Minibinder variants against a Nudix hydrolase domain

A tyrosine on a strand, just ahead of a proline-bearing loop, is the most distinctive residue of this site on a Nudix hydrolase domain-containing protein from Pseudomonadota. The binder is a helical protein of 94 residues. All structures and effects described here come from computation, and none from experiment.

Target sequence: MTAIKTKALCIFRYQDKVLLSQGYDPSTDETYFRPIGGGIEFGETSRQAVEREVFEEIDQQMTDAKLLCVLENLFSFDGQPGHEIVFVYEAKFMDETLYKQPEIQGRESTGLSYIARWLSEEQITLKQYPVYPKGIEYWLFK

Starting binder sequence: MEEFRKYLDELEAAGDDREARRKIVRRAQYYMREAAYAAQQAGDEERLQAILRFAVRLLREYRDSLSDDDFSIAMRLGISFYGGDAEAFERVVQ

Here is the predicted structure of the unmutated complex.
């Protein structure tokens, strides 16, 4: 049974770069990128969810969280349809040493590990990196 | 490990086609890591170790079929299944 899911994601920016988690779709062999975050659980706001997910996934606290937009994300992953309503935040890391780390290790709520990278708009454009959810590209670099 | 034997068959069929081998190895690594996580969640230590041995075999035998980035990512993620013991995992892959 497929369901519409709700997600909260957070954009962290430093100089000309944003922090994006690197993913892989085995059905298409696509490497893709998205901001860190995860599902909104029953009883929490999208802000509470994004703060919890960033803490759970990369063990970090954020400050100055601000809602930027809400996106509708209809997609396919590993041959399965997906449908999400995505709350997109921006924020800053409380621990400023993270801005000096080129890669940050994370772990999804499913337990699977991932790598997040600081990427510039030039890198994304030149390498034609797919970034999700669709529409987020208008918010990544301001 | 019948479900992963198909990847060896695919790799044999690919022969010297480096791009085909790259895609096969990358896809196999993804599904094996998902299977390893499921085995770990189920407490099935025998299955977990069998999956990890096969994943290590692919890293060792098909290193040239992976980009440096993909290899580095596979190594770091594999280390997480070895309790973060990078030295132990790297020794097994060598």
């Amino acid at each position: 049974m497929t369901a519409i899911k709700t997600k909260a994601l957070c954009i962290f920016r430093y100089q000309d770069k944003v922090l994006l988690s690197q993913g892989y779709d085995p059905s298409t062999d696509e490497t893709y990128f998205r901001p860190i975050g995860g599902g909104i659980e029953f009883g929490e706001t999208s802000r509470q969810a994004v703060e919890r997910e960033v803490f759970e996934e990369i063990d970090q606290q954020m400050t100055d969280a601000k809602l930027l937009c809400v996106l509708e994300n209809l997609f396919s992953f590993d041959g399965q349809p997906g449908h999400e309503i995505v709350f997109v935040y921006e924020a800053k890391f409380m621990d400023e040493t993270l801005y000096k780390q080129p890669e940050i290790q994370g772990r999804e709520s499913t337990g699977l590990s991932y790598i997040a990278r600081w990427l510039s708009e030039e890198q994304i454009t030149l390498k034609q990196y797919p970034v999700y959810p669709k529409g987020i590209e208008y918010w990544l670099f301001k | 490990m019948e479900e992963f034997r198909k990847y060896l068959d695919e790799l044999e069929a690919a022969g010297d086609d480096r791009e085909a081998r790259r895609k096969i190895v990358r896809r196999a690594q993804y599904y094996m890591r998902e299977a390893a996580y499921a085995a770990q969640q189920a407490g099935d230590e025998e299955r977990l170790q069998a999956i990890l041995r096969f994943a290590v075999r692919l890293l060792r035998e098909y290193r040239d079929s992976l980009s440096d980035d993909d290899f580095s990512i596979a190594m770091r993620l594999g280390i997480s299944f070895y309790g973060g013991d990078a030295e132990a995992f790297e020794r097994v892959v060598q």

Binder helix 2 lies against that tyrosine, Y24, and target P26, D29, T31 and D78, reaching target T110 and G111 farther along. Helix 4 meets target E103, S113 and I115. Each variant is made from the best design so far and compared with it. Swap positions always refer to the binder.

1. Swapping Y to W at position 31 and R to K at position 76 is predicted to diminish binding. In the starting design, binder Y31 rests on target P26 and hydrogen bonds to D78, while binder R76 pairs with target E103 and lies against I115. The variant has no reliable pose, so which contacts fail is unknown.

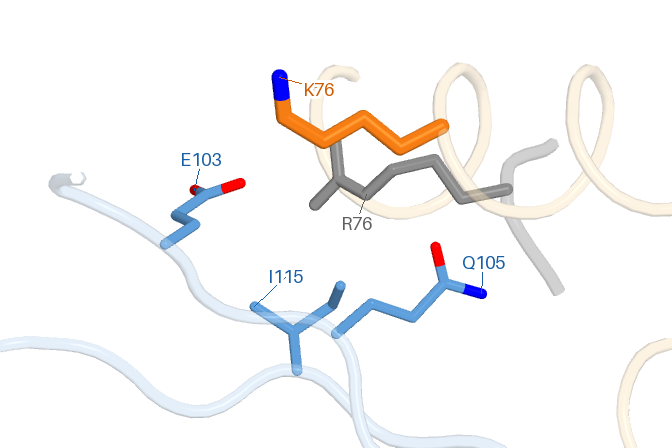
R to K at position 76 near target E103, Q105 and I115, with the old side chain gray, the new one orange and target residues blue. Here and below, any dashes link polar atoms that lie close in one sampled model; some don't hold up in repeat predictions, and the text doesn't count them.

2. With K to S at position 23 and R to W at position 27, computed binding goes down. Both original helix 2 residues only graze the target around Y24. The variant cannot be placed with confidence, and such light contacts do not explain the loss.

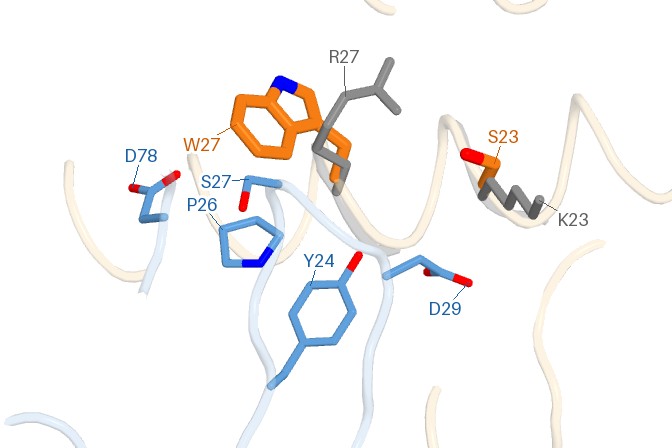
K to S at position 23 and R to W at position 27, laid onto the earlier pose near target Y24, P26 and D29.

3. R to Y at position 26 comes with S to N at position 80, and the modelled interaction gets weaker. Binder R26 lies on target Y24, forms a salt bridge with D29 and hydrogen bonds to T31, whereas binder S80 hardly reaches the target. Tyrosine cannot supply the charge, but the pose is too uncertain to blame either swap.

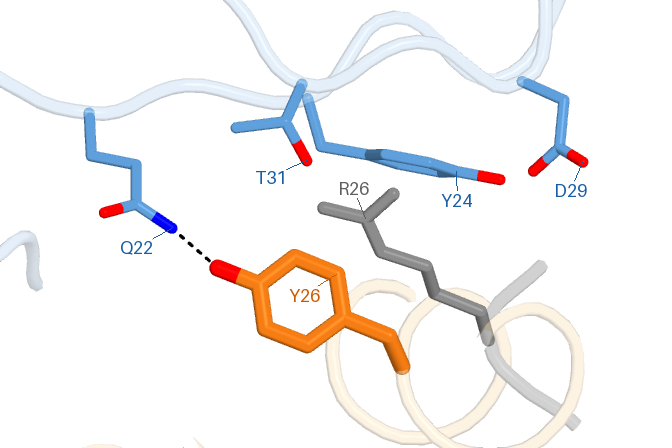
R to Y at position 26, with target Q22, Y24, D29 and T31.

4. Combining R to Q at position 27 with R to K at position 76 sends computed binding down, again without a dependable pose. Lysine at 76 now appears in two weaker variants. It may reach target E103 less well than arginine does, though it is never tested alone.

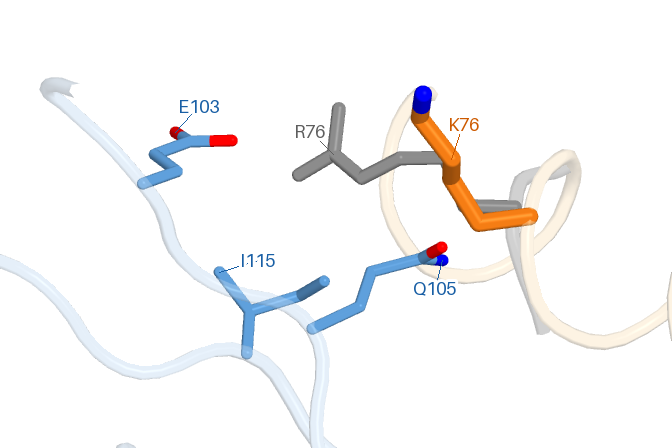
R to K at position 76, overlaid on the earlier pose beside target E103, Q105 and I115.

5. The swaps Y to L at position 31 and L to K at position 77 are predicted to diminish binding. Leucine lacks the hydroxyl that bonds to target D78, and lysine puts a charge where binder L77 sits against target S113. Either could be costly, but the variant's placement is unresolved.

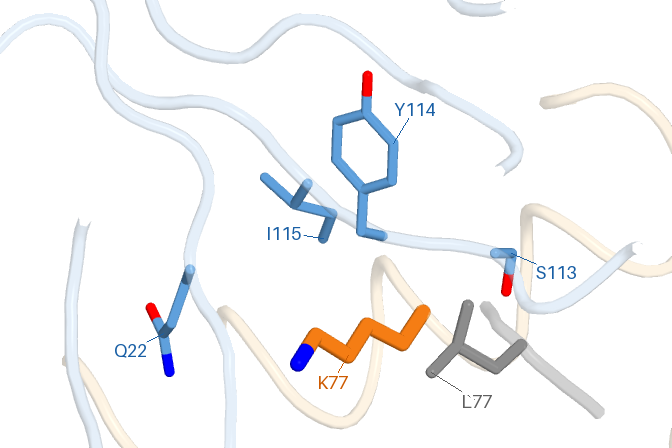
L to K at position 77, with target Q22, S113, Y114 and I115.

6. After R to A at position 26 and Y to M at position 37, the modelled interaction gets weaker. Alanine is too short to span target Y24, D29 and T31, and methionine cannot copy the hydrogen bond from binder Y37 to the target T110 backbone. No trustworthy pose emerges to show which matters.

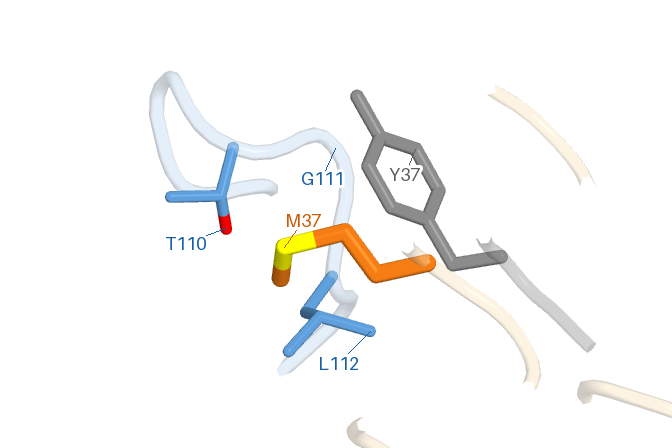
Y to M at position 37, placed on the earlier pose near target T110, G111 and L112.

7. For Y to R at position 30 plus L to Y at position 77, computed binding goes down. The first swap removes a ring nestled against target Y24 and P26, and the second adds bulk beside target S113. The new contacts are uncertain, so lost packing and crowding are both only possibilities.

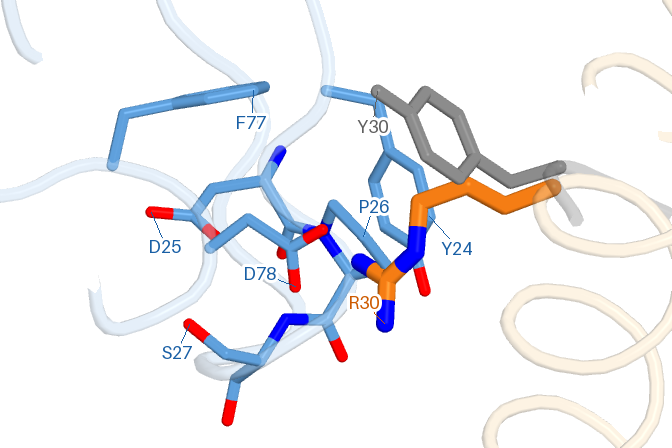
Y to R at position 30, superimposed on the earlier pose near target Y24, P26 and F77.

8. R to L at position 26, together with Q to R at position 49, leaves computed binding about level, and neither swap is kept. Leucine still covers target Y24 but gives up the bonds to D29 and T31, and binder R22 also loses D29. Position 49, on helix 3, makes no lasting contact. New links from binder D69 to target R117 and binder S80 to target S113 may compensate.

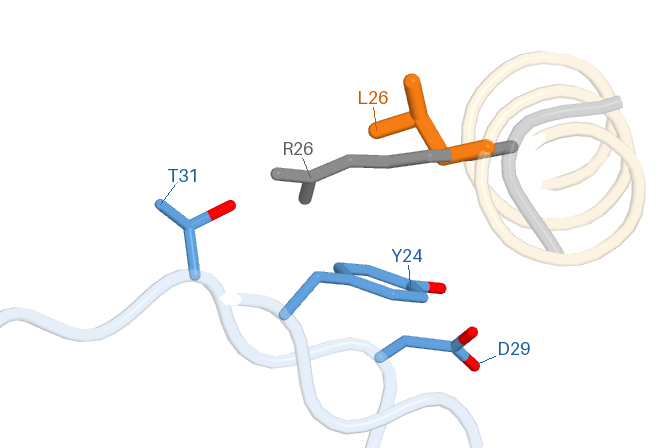
R to L at position 26, with target Y24, D29 and T31.

9. Changing R to K at position 27 and Y to R at position 30 makes the modelled interaction weaker, with no clear pose. Both variants with arginine at 30 fare worse, which hints that target Y24 and P26 prefer a ring there, although each carries a second swap.

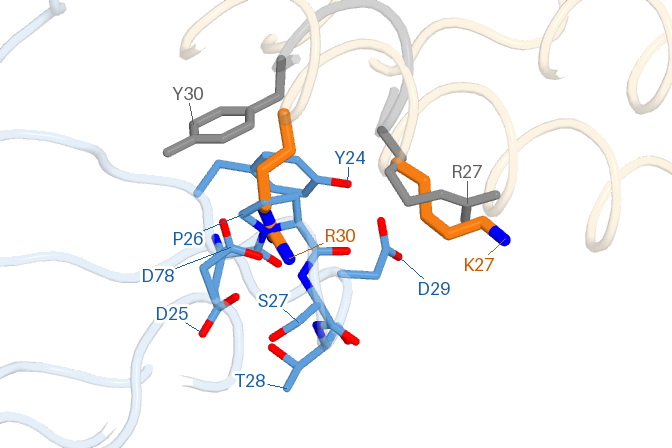
R to K at position 27 and Y to R at position 30, laid onto the earlier pose near target Y24, P26 and D29.

10. With Y to L at position 37 and S to N at position 80, computed binding goes up sharply. Leucine gives up the backbone bond to target T110 and settles against G111 and L112, a nonpolar match. Asparagine, longer than serine, hydrogen bonds to target Q105 and rests on S113. Binder D69 gains a salt bridge with target R117, while binder R76 leaves I115. The credit cannot be divided between the swaps, and both go forward in the best design so far.

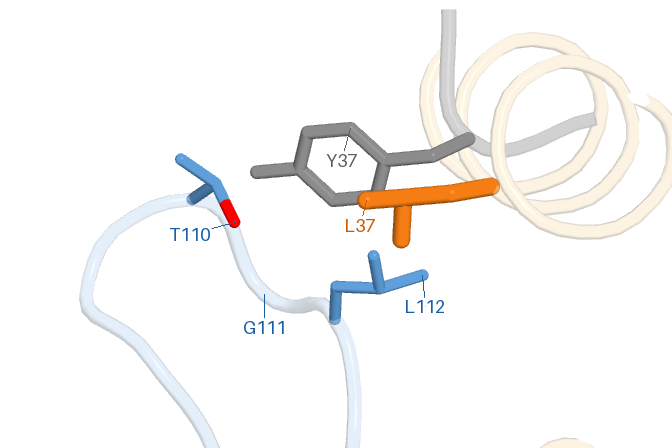
Y to L at position 37, with target T110, G111 and L112.

11. Q to R at position 49 and I to V at position 73 are together predicted to boost binding, and both are kept. Where isoleucine only brushes target Q22 and R117, the smaller valine fits against I115, which binder L77 now leaves. Binder R76 ends up near the like charge of target R117. Position 49 still has no steady contact, so valine is the likelier contributor, though this is an inference.

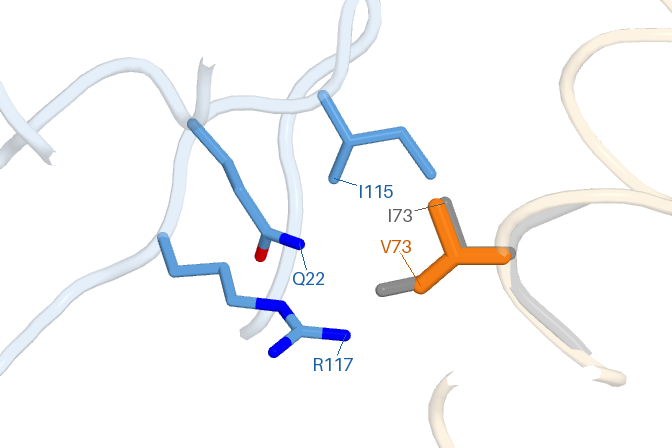
I to V at position 73, with target Q22, I115 and R117.

12. Under Y to R at position 31 and R to Q at position 33, the modelled interaction stays about the same, so the variant is not adopted. Arginine keeps the contact with target P26 and turns the hydrogen bond to D78 into a salt bridge, while glutamine moves against target L112. Binder E34 now sits near the similarly charged D78, which may cancel any gain.

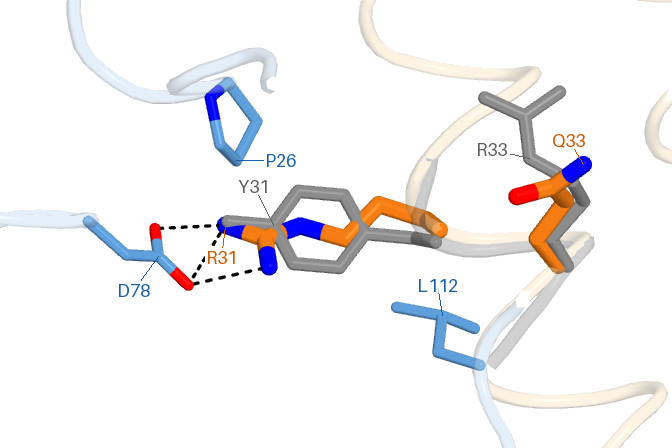
Y to R at position 31 and R to Q at position 33, with target P26, D78 and L112.

13. L to F at position 37 with N to Y at position 80 is predicted to diminish binding greatly. Rings replace the leucine on target G111 and L112 and the asparagine bonded to target Q105. They may be too bulky, but there is no credible pose to confirm it.

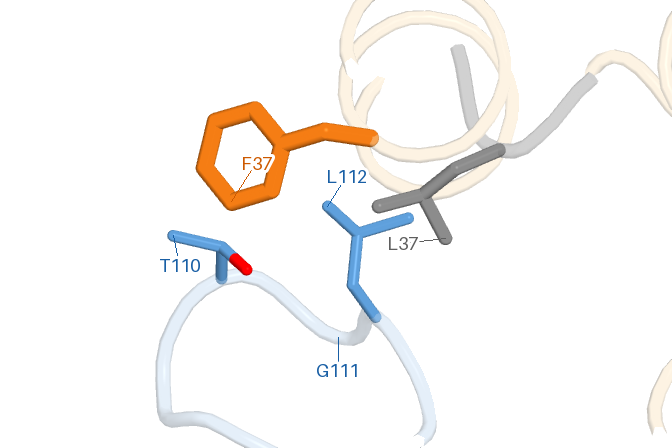
L to F at position 37, overlaid on the earlier pose beside target T110, G111 and L112.

14. When D to T at position 69 joins R to N at position 76, computed binding goes down steeply. The salt bridges to target R117 and E103 both disappear, and the neutral replacements scarcely reach the target. Binder L77 regains target I115, apparently too little to make up for the lost charge pairs.

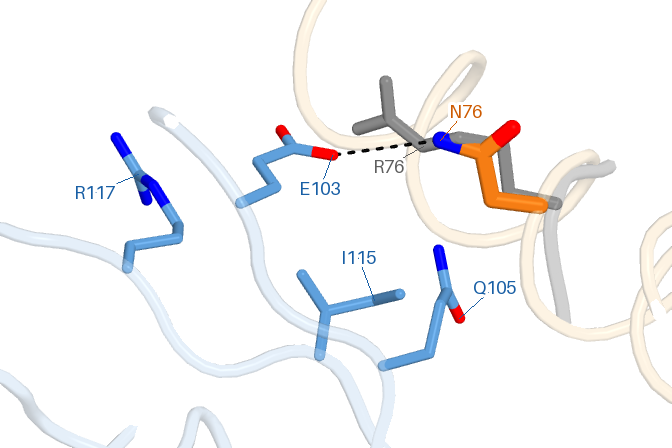
R to N at position 76, with target E103, Q105, I115 and R117.

15. Y to F at position 31 and L to H at position 77 make the modelled interaction much weaker. Phenylalanine stays on target P26 but has no hydroxyl for D78. Histidine keeps leucine's contact with target Y114 and hydrogen bonds to S113, and binder R33 gains target L112. The lost D78 bond, a polar ring at 77, or both may be responsible.

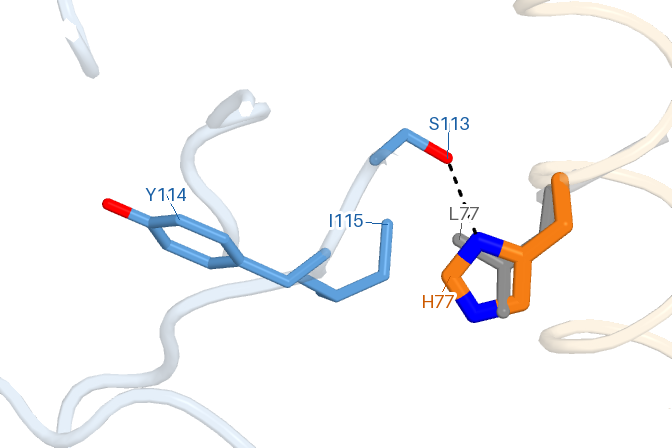
L to H at position 77, with target S113, Y114 and I115.

16. With R to Q at position 33 and L to Y at position 37, computed binding goes down. Glutamine contacts target L112 and bonds to the S113 backbone, while tyrosine leaves L112 to lie on R107, T110 and G111. Binder Y30 picks up target L112, but binder R26 loses its salt bridge to target D29, and binder Q41 its bond to the target T110 backbone. Since the same glutamine is tolerated in variant 12, tyrosine is the likelier cause.

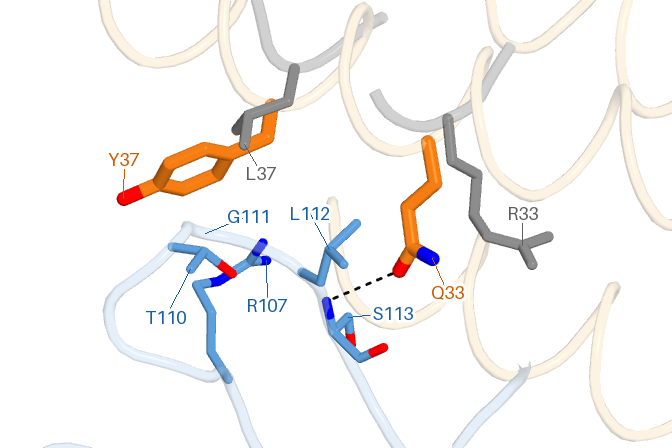
R to Q at position 33 and L to Y at position 37, with target R107, T110, G111, L112 and S113.

17. The pair L to K at position 37 and N to D at position 80 is predicted to diminish binding. Aspartate keeps the bond to target Q105, adds one to S113 and pairs with R107. Lysine holds target G111 and L112 and bonds to the G111 backbone, but brings its positive charge near R107. Repulsion, or the cost of burying charges, may outweigh the added bonds.

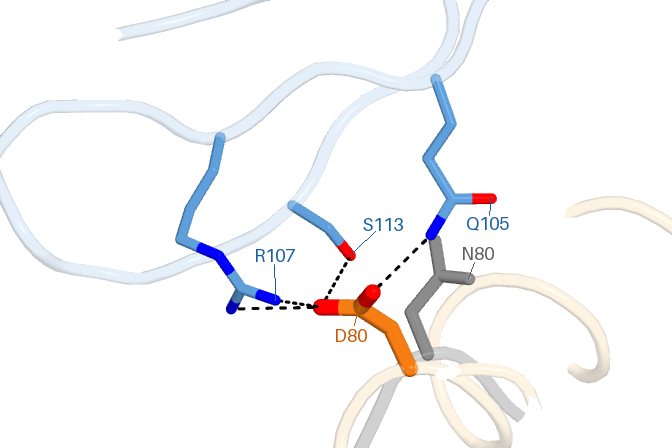
N to D at position 80, with target Q105, R107 and S113.

18. E to R at position 34 and L to M at position 77 leave computed binding essentially unchanged, and neither is retained. Arginine leans on target L112, which glutamate only skims. Methionine covers target S113 and Y114 as leucine does, suggesting that a similarly sized nonpolar chain serves equally well.

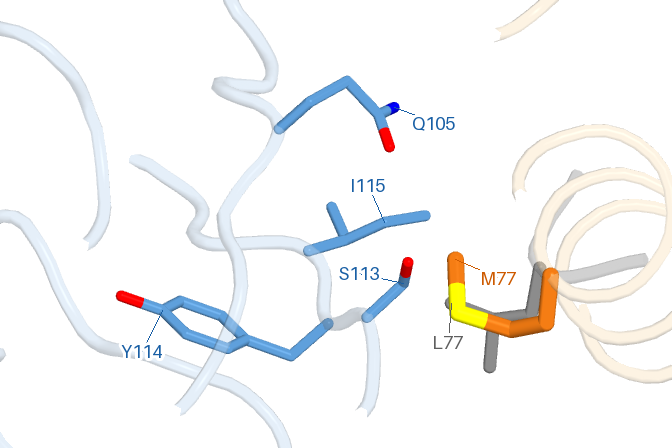
L to M at position 77, with target Q105, S113, Y114 and I115.

19. Following R to K at position 26 and L to V at position 77, the modelled interaction gets far weaker. Lysine keeps target Y24 and T31 but loses the salt bridge to D29. The shorter valine leaves target Y114 and only just meets S113. Variant 8 loses the same salt bridge at little net cost, so the missing packing at 77 may matter more.

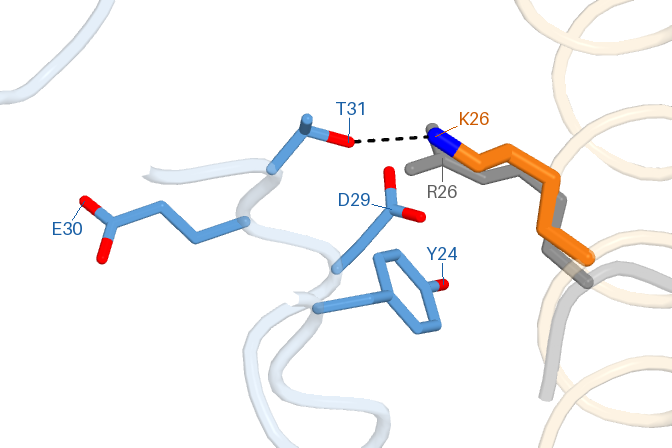
R to K at position 26, with target Y24, D29, E30 and T31.

The best design overall is variant 11, which has a confidently modelled interface and is predicted to bind far better than the start. It carries Y to L at position 37, Q to R at position 49, I to V at position 73 and S to N at position 80.

Final binder sequence: MEEFRKYLDELEAAGDDREARRKIVRRAQYYMREAALAAQQAGDEERLRAILRFAVRLLREYRDSLSDDDFSVAMRLGINFYGGDAEAFERVVQ

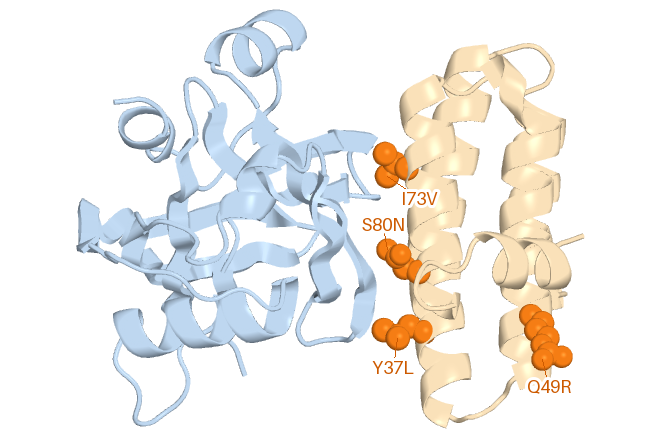
The final complex, with the target pale blue, the binder pale orange and side chains that differ from the start as orange spheres.

Because every variant pairs two swaps, the preferences at single positions are inferences. On binder helix 2, the predictions favor tyrosine at 30 against target Y24, P26 and F77, and a side chain at 31 that covers target P26 and bonds to D78, either tyrosine or arginine. Arginine at 26 spans target Y24, D29 and T31, though leucine can be tolerated. Position 37 does best with leucine on target G111 and L112.

On helix 4, they favor aspartate at 69 for target R117, arginine at 76 for target E103, and valine at 73 on target I115. Position 77 suits leucine or methionine against target S113 and Y114, and position 80 suits asparagine bonded to target Q105. The predictions argue against rings at 37, 77 or 80, lysine at 37 or 76, a short or charged side chain at 77, and removing the helix 4 salt bridges together.